# Side-chain swaps in a minibinder against Invasion protein B

The binding site on Invasion protein B poses a problem of mixed chemistry. Its strands and adjoining loops expose leucine, isoleucine, valine and proline close to arginines and acidic residues. A binder has to cover nonpolar surface while accommodating charged neighbours that are costly to remove from water.

Target sequence: MSRAKVALLCSSIAFGLAPAAVAQSALPNGATTLQETYQDWRVACGQRNKAPACALSQDQTQQNGQRLLAVEMQMRPDGSAVATLLLPFGIVLDSGVTPNVDDQPPLKPVRFRTCLPTGCIALLPIDAATVTKLRTGSRLNLKVIADADKPLSFPVSLQGFSAALDRVAALSPR

Starting minibinder, 71 residues: QDDDDDDDDDFSDEEIFERIMLFMFLIMAREYEQARERGEGDEEAAARFLREYAREASIFFNQFQRARAAQ

Co-folded model of the target and the binder:
Amino acid sequence: MSRAKVALLCSSIAFGLAPAAVAQSALPNGATTLQETYQDWRVACGQRNKAPACALSQDQTQQNGQRLLAVEMQMRPDGSAVATLLLPFGIVLDSGVTPNVDDQPPLKPVRFRTCLPTGCIALLPIDAATVTKLRTGSRLNLKVIADADKPLSFPVSLQGFSAALDRVAALSPR
Amino acid sequence: QDDDDDDDDDFSDEEIFERIMLFMFLIMAREYEQARERGEGDEEAAARFLREYAREASIFFNQFQRARAAQ
Repeated sequence: MSRAKVALLCSSIAFGLAPAAVAQSALPNGATTLQETYQDWRVACGQRNKAPACALSQDQTQQNGQRLLAVEMQMRPDGSAVATLLLPFGIVLDSGVTPNVDDQPPLKPVRFRTCLPTGCIALLPIDAATVTKLRTGSRLNLKVIADADKPLSFPVSLQGFSAALDRVAALSPR
Repeated sequence: QDDDDDDDDDFSDEEIFERIMLFMFLIMAREYEQARERGEGDEEAAARFLREYAREASIFFNQFQRARAAQ
């Protein structure tokens, strides 16, 4: 089964095949990279396996340049997404990250995958229904338990999120 | 029945590796851009970016390889 999937992907890389949107692999004006800003979100695109690969991101830093958090999001073809979360040290890892949109009920918690010198990383799968909620929301809250069992919430602005997401979807192969 | 320990079923090891590597690159490229906006020289900022990315990527790569070998 996996070999058949790999063969189809390899065939889809060849230009001119109808089942892959590879025929729309060029960025505007023939560029190989793109960076655009939509309020609090950035859209960045590069080339991966001879096709555009785009993501939207938000990076929050202190005035001294130290990062407080970073979020990077990529769309899947089915309209769902995956977010990569970078959160600072000082968090109880076993408690994970509990997201919620605005004042809505919490989503399924996710666990931390690893900690690197820059912070601790979690991967957040986001179904298509939740993507819709993010498009109309104001904030994505990332709730954790900090040192001394203190609840802590990292707000992620959704200003410009829907426009950035539309742009990423328009630039990505189907 | 519905055990949350199945988080690995949502992401293959290869997908986790690729996403984290790309994420590290994007974060550090943004740090380079911010350094240039603050007036740091291009060669100095680029050299620091490449050193820091190579160091962190190597640390993550080694940790990831050890975790896979332990499976």

All structures and binding outcomes described here are computational predictions, and none comes from an experiment. Each mutant carries one or more swaps in the binder and is made from, and compared with, the best design so far.

## Asp8Glu

Asp8Glu leaves predicted binding essentially unchanged. In the binder's acidic N-terminal loop, Asp8 forms salt bridges with target Arg111 and Arg113, whereas the longer glutamate finds no lasting partner. This suggests that those bridges contribute little. The starting design is retained.

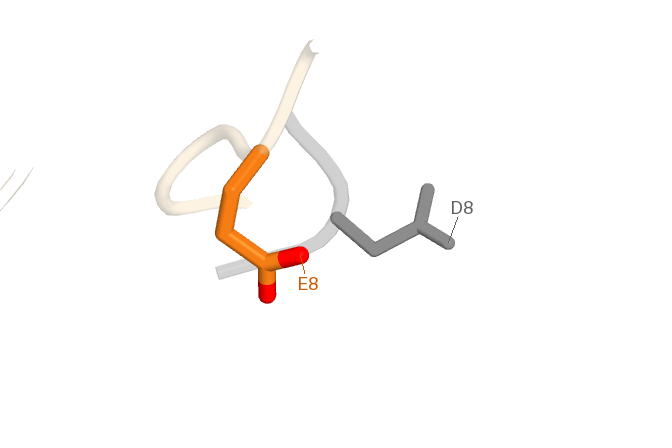
Asp8Glu, with the old binder overlaid on the new pose, the old side chain in gray and the new in orange; target residues, blue in close-ups, are too distant to appear here. These views use one predicted model apiece and draw its polar contacts as dashes; some don't hold up in repeat predictions, and the text doesn't count them.

## Asp7Asn, Asp10Gly and Arg19Ser

Combining Asp7Asn, Asp10Gly and Arg19Ser makes little difference to predicted affinity. In the binder's loop, Asn7 hydrogen-bonds to target Arg111 in place of a salt bridge, and Gly10 gives up marginal contacts. On helix 1, Ser19 removes a positive charge near target Arg76 but sacrifices packing against target Val82.

The binder shifts, bringing its Ile59 onto target Pro117 and breaking the salt bridges from its Asp8 and Glu18 to target Arg111 and Arg48. Gains and losses may cancel, and the mutant is not kept.

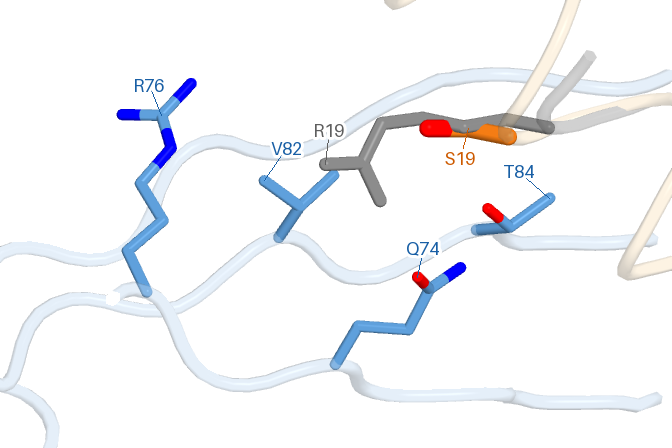
Arg19Ser beside target Gln74, Arg76, Val82 and Thr84.

## Phe23Tyr

Phe23Tyr is predicted to impair binding. Phe23, on binder helix 1, rests against target Ala70, Glu72, Thr84 and Leu86. With tyrosine there, the binder cannot be placed reliably, so the new contacts are unknown. The added hydroxyl may be hard to fit or to desolvate against these strands, and phenylalanine stays.

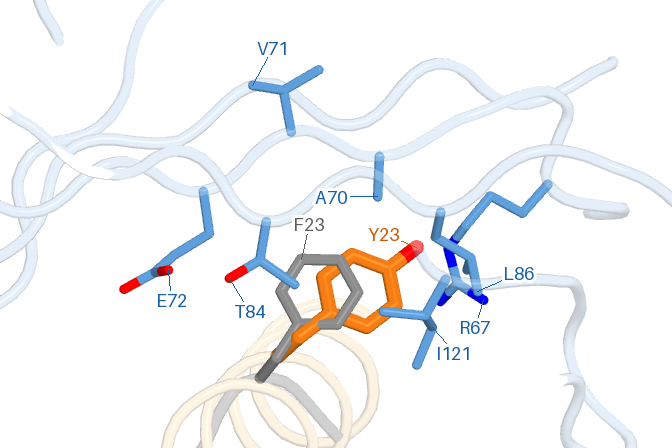
Phe23Tyr overlaid on the earlier design's pose, with target Arg67, Ala70, Val71, Glu72, Thr84, Leu86 and Ile121.

## Asp4Glu, Ile20Asp and Ile27Tyr

The mutant carrying Asp4Glu, Ile20Asp and Ile27Tyr is less likely to bind, by the model. Binder Asp4 has no persistent contact, but on helix 1, Ile20 lies against target Ile121, and Ile27 against target Ala70 and Leu86. No dependable arrangement emerges for the mutant. A carboxylate on nonpolar surface and a bulky ring in place of isoleucine are both plausible causes, though their effects cannot be separated. All three swaps are dropped.

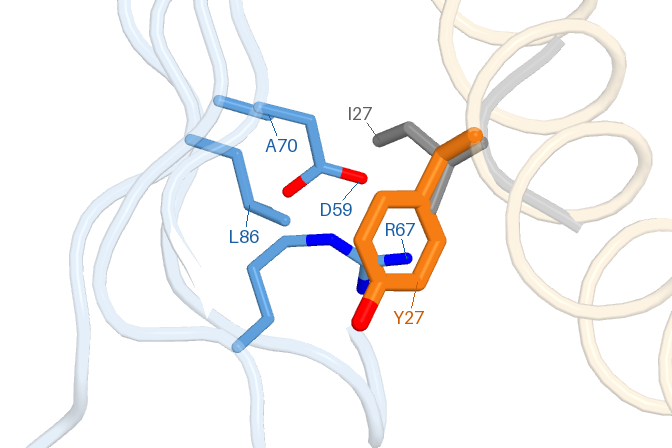
Ile27Tyr overlaid on the earlier design's pose, with target Asp59, Arg67, Ala70 and Leu86.

## Asp8Glu, Phe23Gln and Leu26Phe

With Asp8Glu, Phe23Gln and Leu26Phe, predicted binding is weaker. The binder's position becomes uncertain, and because Asp8Glu is neutral alone, suspicion falls on helix 1. Glutamine puts a polar amide where the ring covers target Ala70 and Leu86, while phenylalanine adds bulk where binder Leu26 meets target Glu72. The starting sequence remains the best design so far.

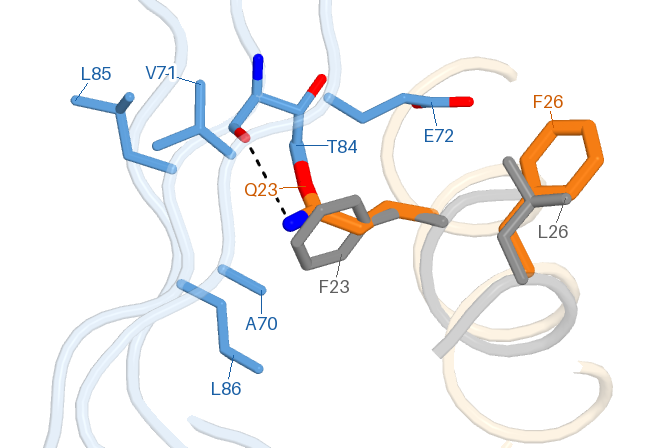
Phe23Gln and Leu26Phe with target Ala70, Val71, Glu72, Thr84, Leu85 and Leu86.

## Arg55Glu

Arg55Glu increases predicted affinity. Neither side chain at this helix 2 position holds a stable contact with the target, so direct contacts do not explain the gain. The neighbouring binder Glu56, however, now packs against target Thr118 and forms hydrogen bonds with it, including to its backbone, while binder Asp8 loses its bridge to target Arg113. Reversing the charge may help helix 2 settle against an arginine-rich target. The swap is carried forward.

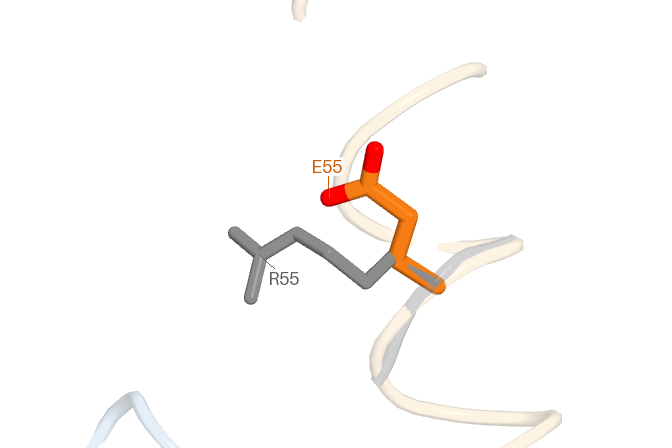
Arg55Glu, with the old binder overlaid on the new pose and no target residue near enough to draw.

## Ile20Leu

Ile20Leu makes predicted binding much weaker. Binder Ile20 packs against target Ile121, and with its isomer no well-defined complex is obtained. Since the two residues match in size and are similarly hydrophobic, shape is the likely issue: moving the branch outward by one carbon may spoil a close fit. Isoleucine is retained.

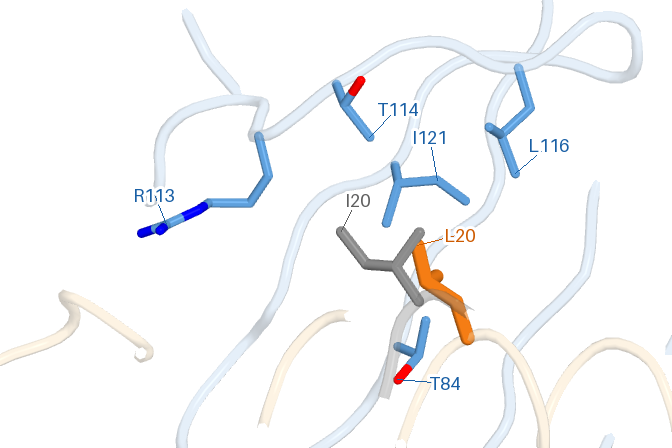
Ile20Leu among target Thr84, Arg113, Thr114, Leu116 and Ile121.

## Gln34Arg and Glu56Asn

The modelled interface improves with Gln34Arg and Glu56Asn. On helix 1, Gln34 only grazes target Thr61, whereas arginine forms a salt bridge with target Asp59, despite approaching target Arg67. On helix 2, Asn56 keeps the packing against target Pro117 and Thr118 and the hydrogen bond to the latter's backbone, but loses the other bond to that threonine.

The new salt bridge is an attractive explanation, although the binder also shifts and neither swap is tested alone. Both are carried forward.

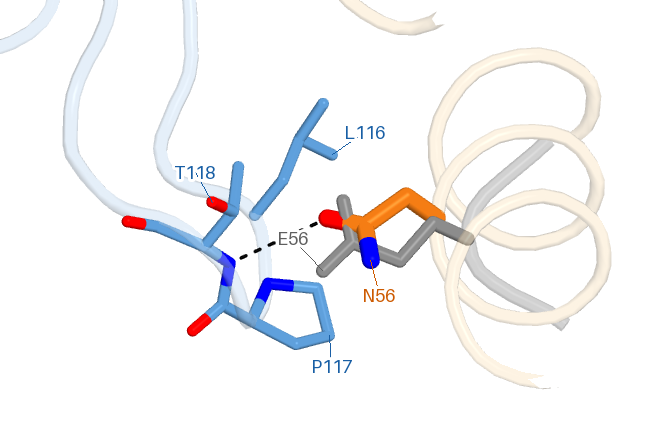
Glu56Asn next to target Leu116, Pro117 and Thr118.

## Glu31Asp

Glu31Asp is predicted to improve binding. The shorter acid on helix 1 preserves the salt bridge with target Arg67, although it sits near the like charge of target Asp59. The binder moves, and its Glu55 comes to rest on target Pro117. The benefit may lie in this repositioning, since the local contacts show no obvious advantage. This mutant becomes the best design so far.

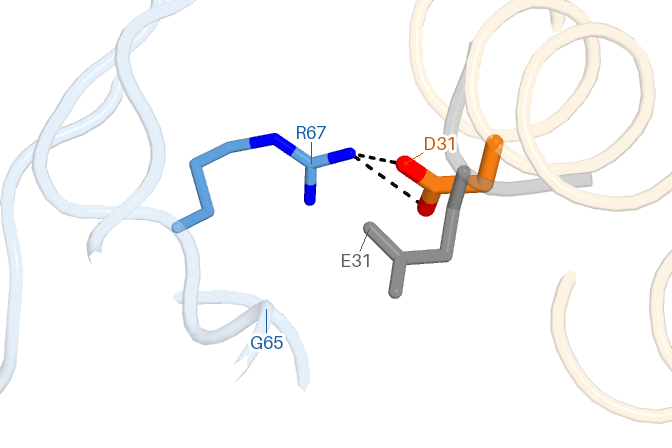
Glu31Asp with target Gly65 and Arg67.

## Asp5Glu and Phe23Arg

Predicted affinity decreases sharply with Asp5Glu and Phe23Arg. Binder Asp5 has no regular partner, whereas Phe23 by now touches target Ile121 as well as Ala70, Glu72, Thr84 and Leu86. The mutant has no reliable placement. Burying a charge on this largely nonpolar patch is the probable cause, even with target Glu72 nearby. Neither swap is kept.

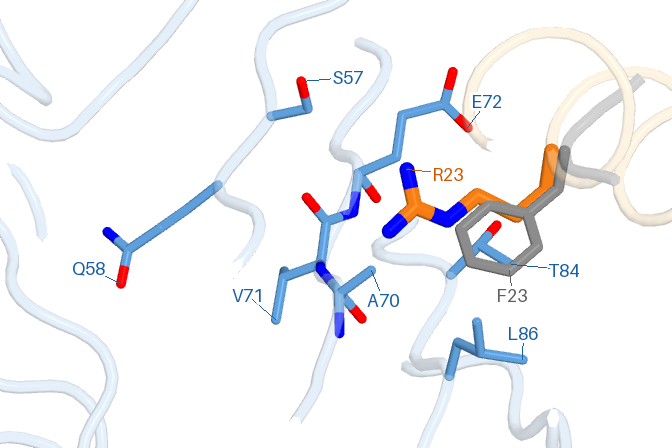
Phe23Arg with target Ser57, Gln58, Ala70, Val71, Glu72, Thr84 and Leu86.

## Asp8Glu, Ile27Leu and Met28Trp

When Asp8Glu, Ile27Leu and Met28Trp are made together, the modelled interface deteriorates. Either acid at binder position 8 merely brushes target Pro125. On helix 1, Leu27 still lies against target Arg67 but lacks the backbone hydrogen bond that Ile27 makes to it, and Trp28 loses the methionine's contact with target Thr118. Binder Glu55 also leaves target Pro117. The new helix side chains may fit these target loops less well, though neither can be blamed individually, and the mutant is set aside.

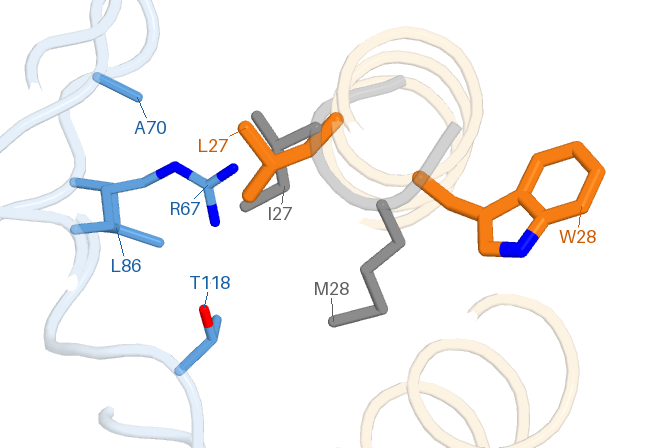
Ile27Leu and Met28Trp with target Arg67, Ala70, Leu86 and Thr118.

## Phe23Tyr and Phe60Tyr

By the model, the mutant with Phe23Tyr and Phe60Tyr is far less likely to bind. Binder Tyr23 hydrogen-bonds to the backbone of target Ala70 and Thr84 but no longer packs against Ala70 or Ile121. On helix 2, Tyr60 covers target Thr114 and Leu116, as phenylalanine does. Binder Arg30 gains a hydrogen bond to target Ser57, while binder Phe11 and Gln63 lose contacts with target Pro125 and Cys115, respectively.

The added hydrogen bonds apparently fail to repay the lost packing and the desolvation of hydroxyls. This agrees with the result for Phe23Tyr alone, although Phe60Tyr may contribute. Both swaps are discarded.

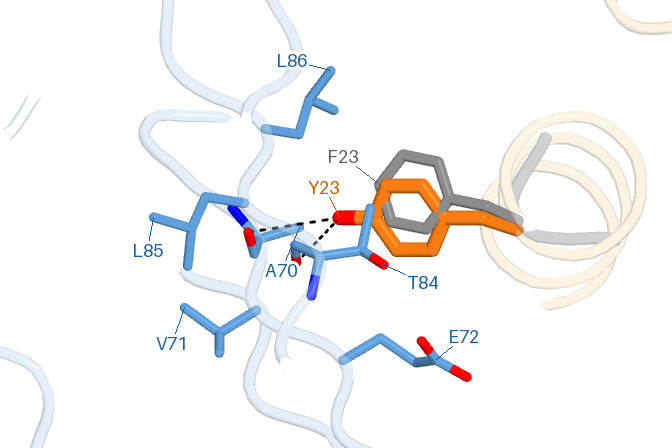
Phe23Tyr, with the old binder overlaid on the new pose, beside target Ala70, Val71, Glu72, Thr84, Leu85 and Leu86.

## Arg19Ser, Phe23Leu and Ile27Val

Predicted binding is stronger with Arg19Ser, Phe23Leu and Ile27Val. All three shrink side chains on binder helix 1. Ser19 removes the like charge near target Arg76 and only skims the surface. Leu23 keeps contact with target Glu72, Thr84, Leu86 and Ile121, and Val27 meets target Arg67 and Leu86, though without the backbone hydrogen bond.

Elsewhere, binder Ile20 gains packing against target Leu123, and binder Leu22 against target Glu72 and Gln74. Binder Asp31 is no longer close to target Asp59, while helix 2 loses some packing against target Thr114 and Thr118. Smaller residues may let helix 1 seat more closely, but no single swap can take the credit. All three are carried forward.

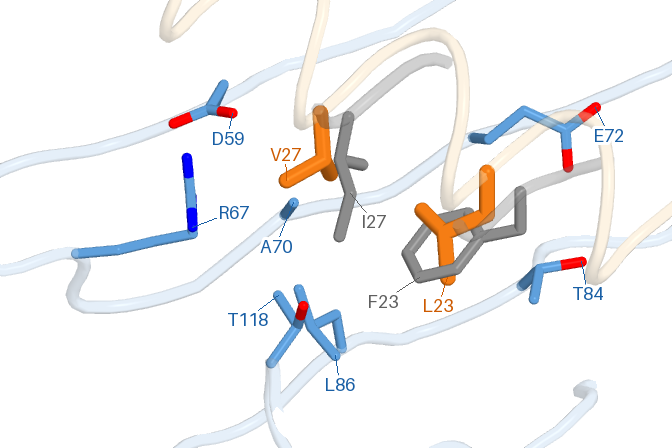
Phe23Leu and Ile27Val with target Asp59, Arg67, Ala70, Glu72, Thr84, Leu86 and Thr118.

## Leu22Met

Predicted affinity holds steady with Leu22Met. On helix 1, methionine keeps the leucine's contact with target Glu72 and exchanges target Gln74 for Ala53 and Ala55. Binder Glu18 adds packing against target Arg48. The two sets of contacts seem to be of similar value, and the best design so far keeps leucine.

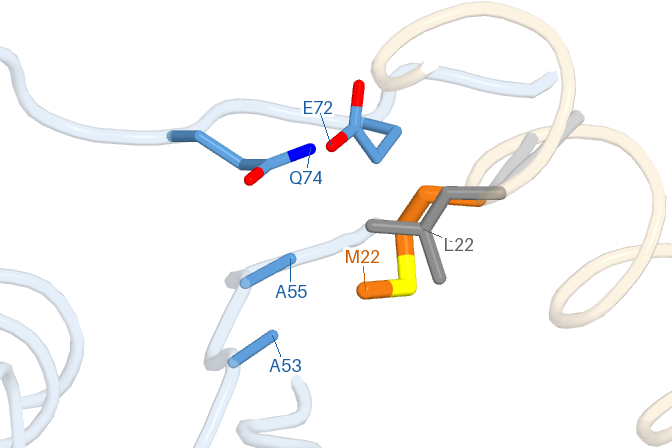
Leu22Met near target Ala53, Ala55, Glu72 and Gln74.

## Ser19Gln and Arg30Ala

Together, Ser19Gln and Arg30Ala are predicted to impair binding severely. On helix 1, Gln19 gains hydrogen bonds to target Gln74 and Thr84. Ala30 still touches target Asp59 but loses target Arg42, against which the arginine packs despite their shared charge. Binder Ile16 and Leu23 lose packing against target Leu123 and Glu72, respectively. Target Asp59 loses its backbone hydrogen bond from binder Arg34 and again lies near binder Asp31.

Losses along so much of the helix suggest disturbed seating, whether from the larger residue at 19, the smaller one at 30, or both. The mutant is not adopted.

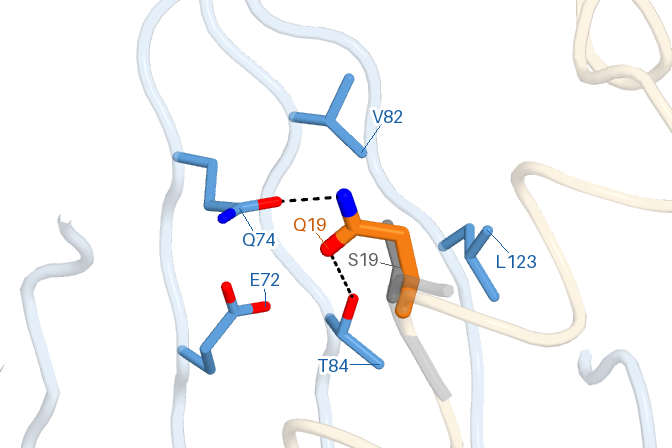
Ser19Gln with target Glu72, Gln74, Val82, Thr84 and Leu123.

## Phe11Arg and Leu23Arg

Phe11Arg with Leu23Arg causes a large decrease in predicted affinity. Phe11, in the binder's loop, covers target Val82, Leu123, Leu124 and Pro125, while binder Leu23 occupies the patch around target Leu86 and Ile121. With both replaced, no trustworthy complex emerges, probably because charged groups now face nonpolar surface. Their separate effects are unknown, and neither swap is kept.

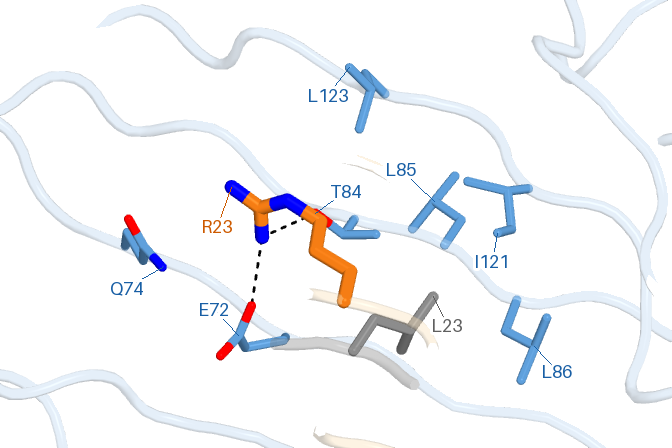
Leu23Arg with target Glu72, Gln74, Thr84, Leu85, Leu86, Ile121 and Leu123.

## The combined swaps

The best design overall carries Arg19Ser, Phe23Leu, Ile27Val, Glu31Asp, Gln34Arg, Arg55Glu and Glu56Asn. Its predicted binding is much stronger than that of the starting design, and its interface is modelled with confidence.

Final sequence: QDDDDDDDDDFSDEEIFESIMLLMFLVMARDYERARERGEGDEEAAARFLREYAENASIFFNQFQRARAAQ

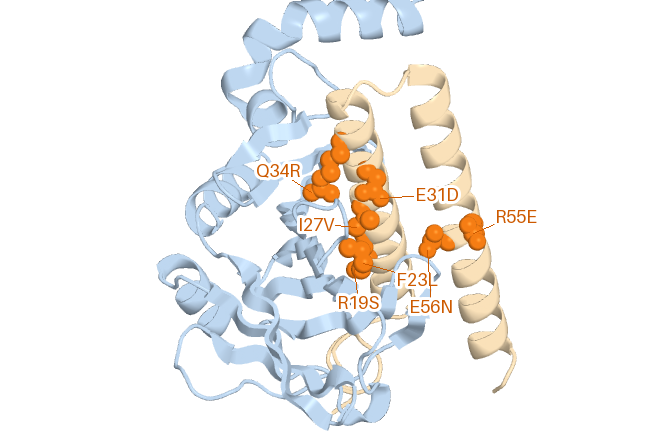
The whole final complex, with the target in pale blue, the binder in pale orange and the side chains that differ from the start as orange spheres.

## What this target wants from a binder

The predictions favor a closely fitted nonpolar face, formed by binder Phe11, Ile16, Ile20, Leu23 and Val27, over target Val82, Leu86, Ile121 and Leu123. Position 20 prefers isoleucine to leucine. Position 23 accepts phenylalanine or leucine, the latter favored in combination with Ser19 and Val27, and position 22 takes leucine or methionine. Binder Met24, Met28, Ile59 and Phe60 cover target Leu116 to Thr118, supported by Glu55 and a hydrogen-bonding Asn56.

Around this core, the favored design pairs binder acids at 15, 18, 31 and 33 with target Arg76, Arg48, Arg67 and Arg42, respectively, and binder Arg34 with target Asp59. Salt bridges from binder positions 7 and 8 appear dispensable.

The predictions argue against polar or charged groups on the nonpolar face, especially at position 23, even when they add hydrogen bonds. Leu27 with Trp28, and Gln19 with Ala30, are also best avoided in the binder, although that evidence applies only to the combinations.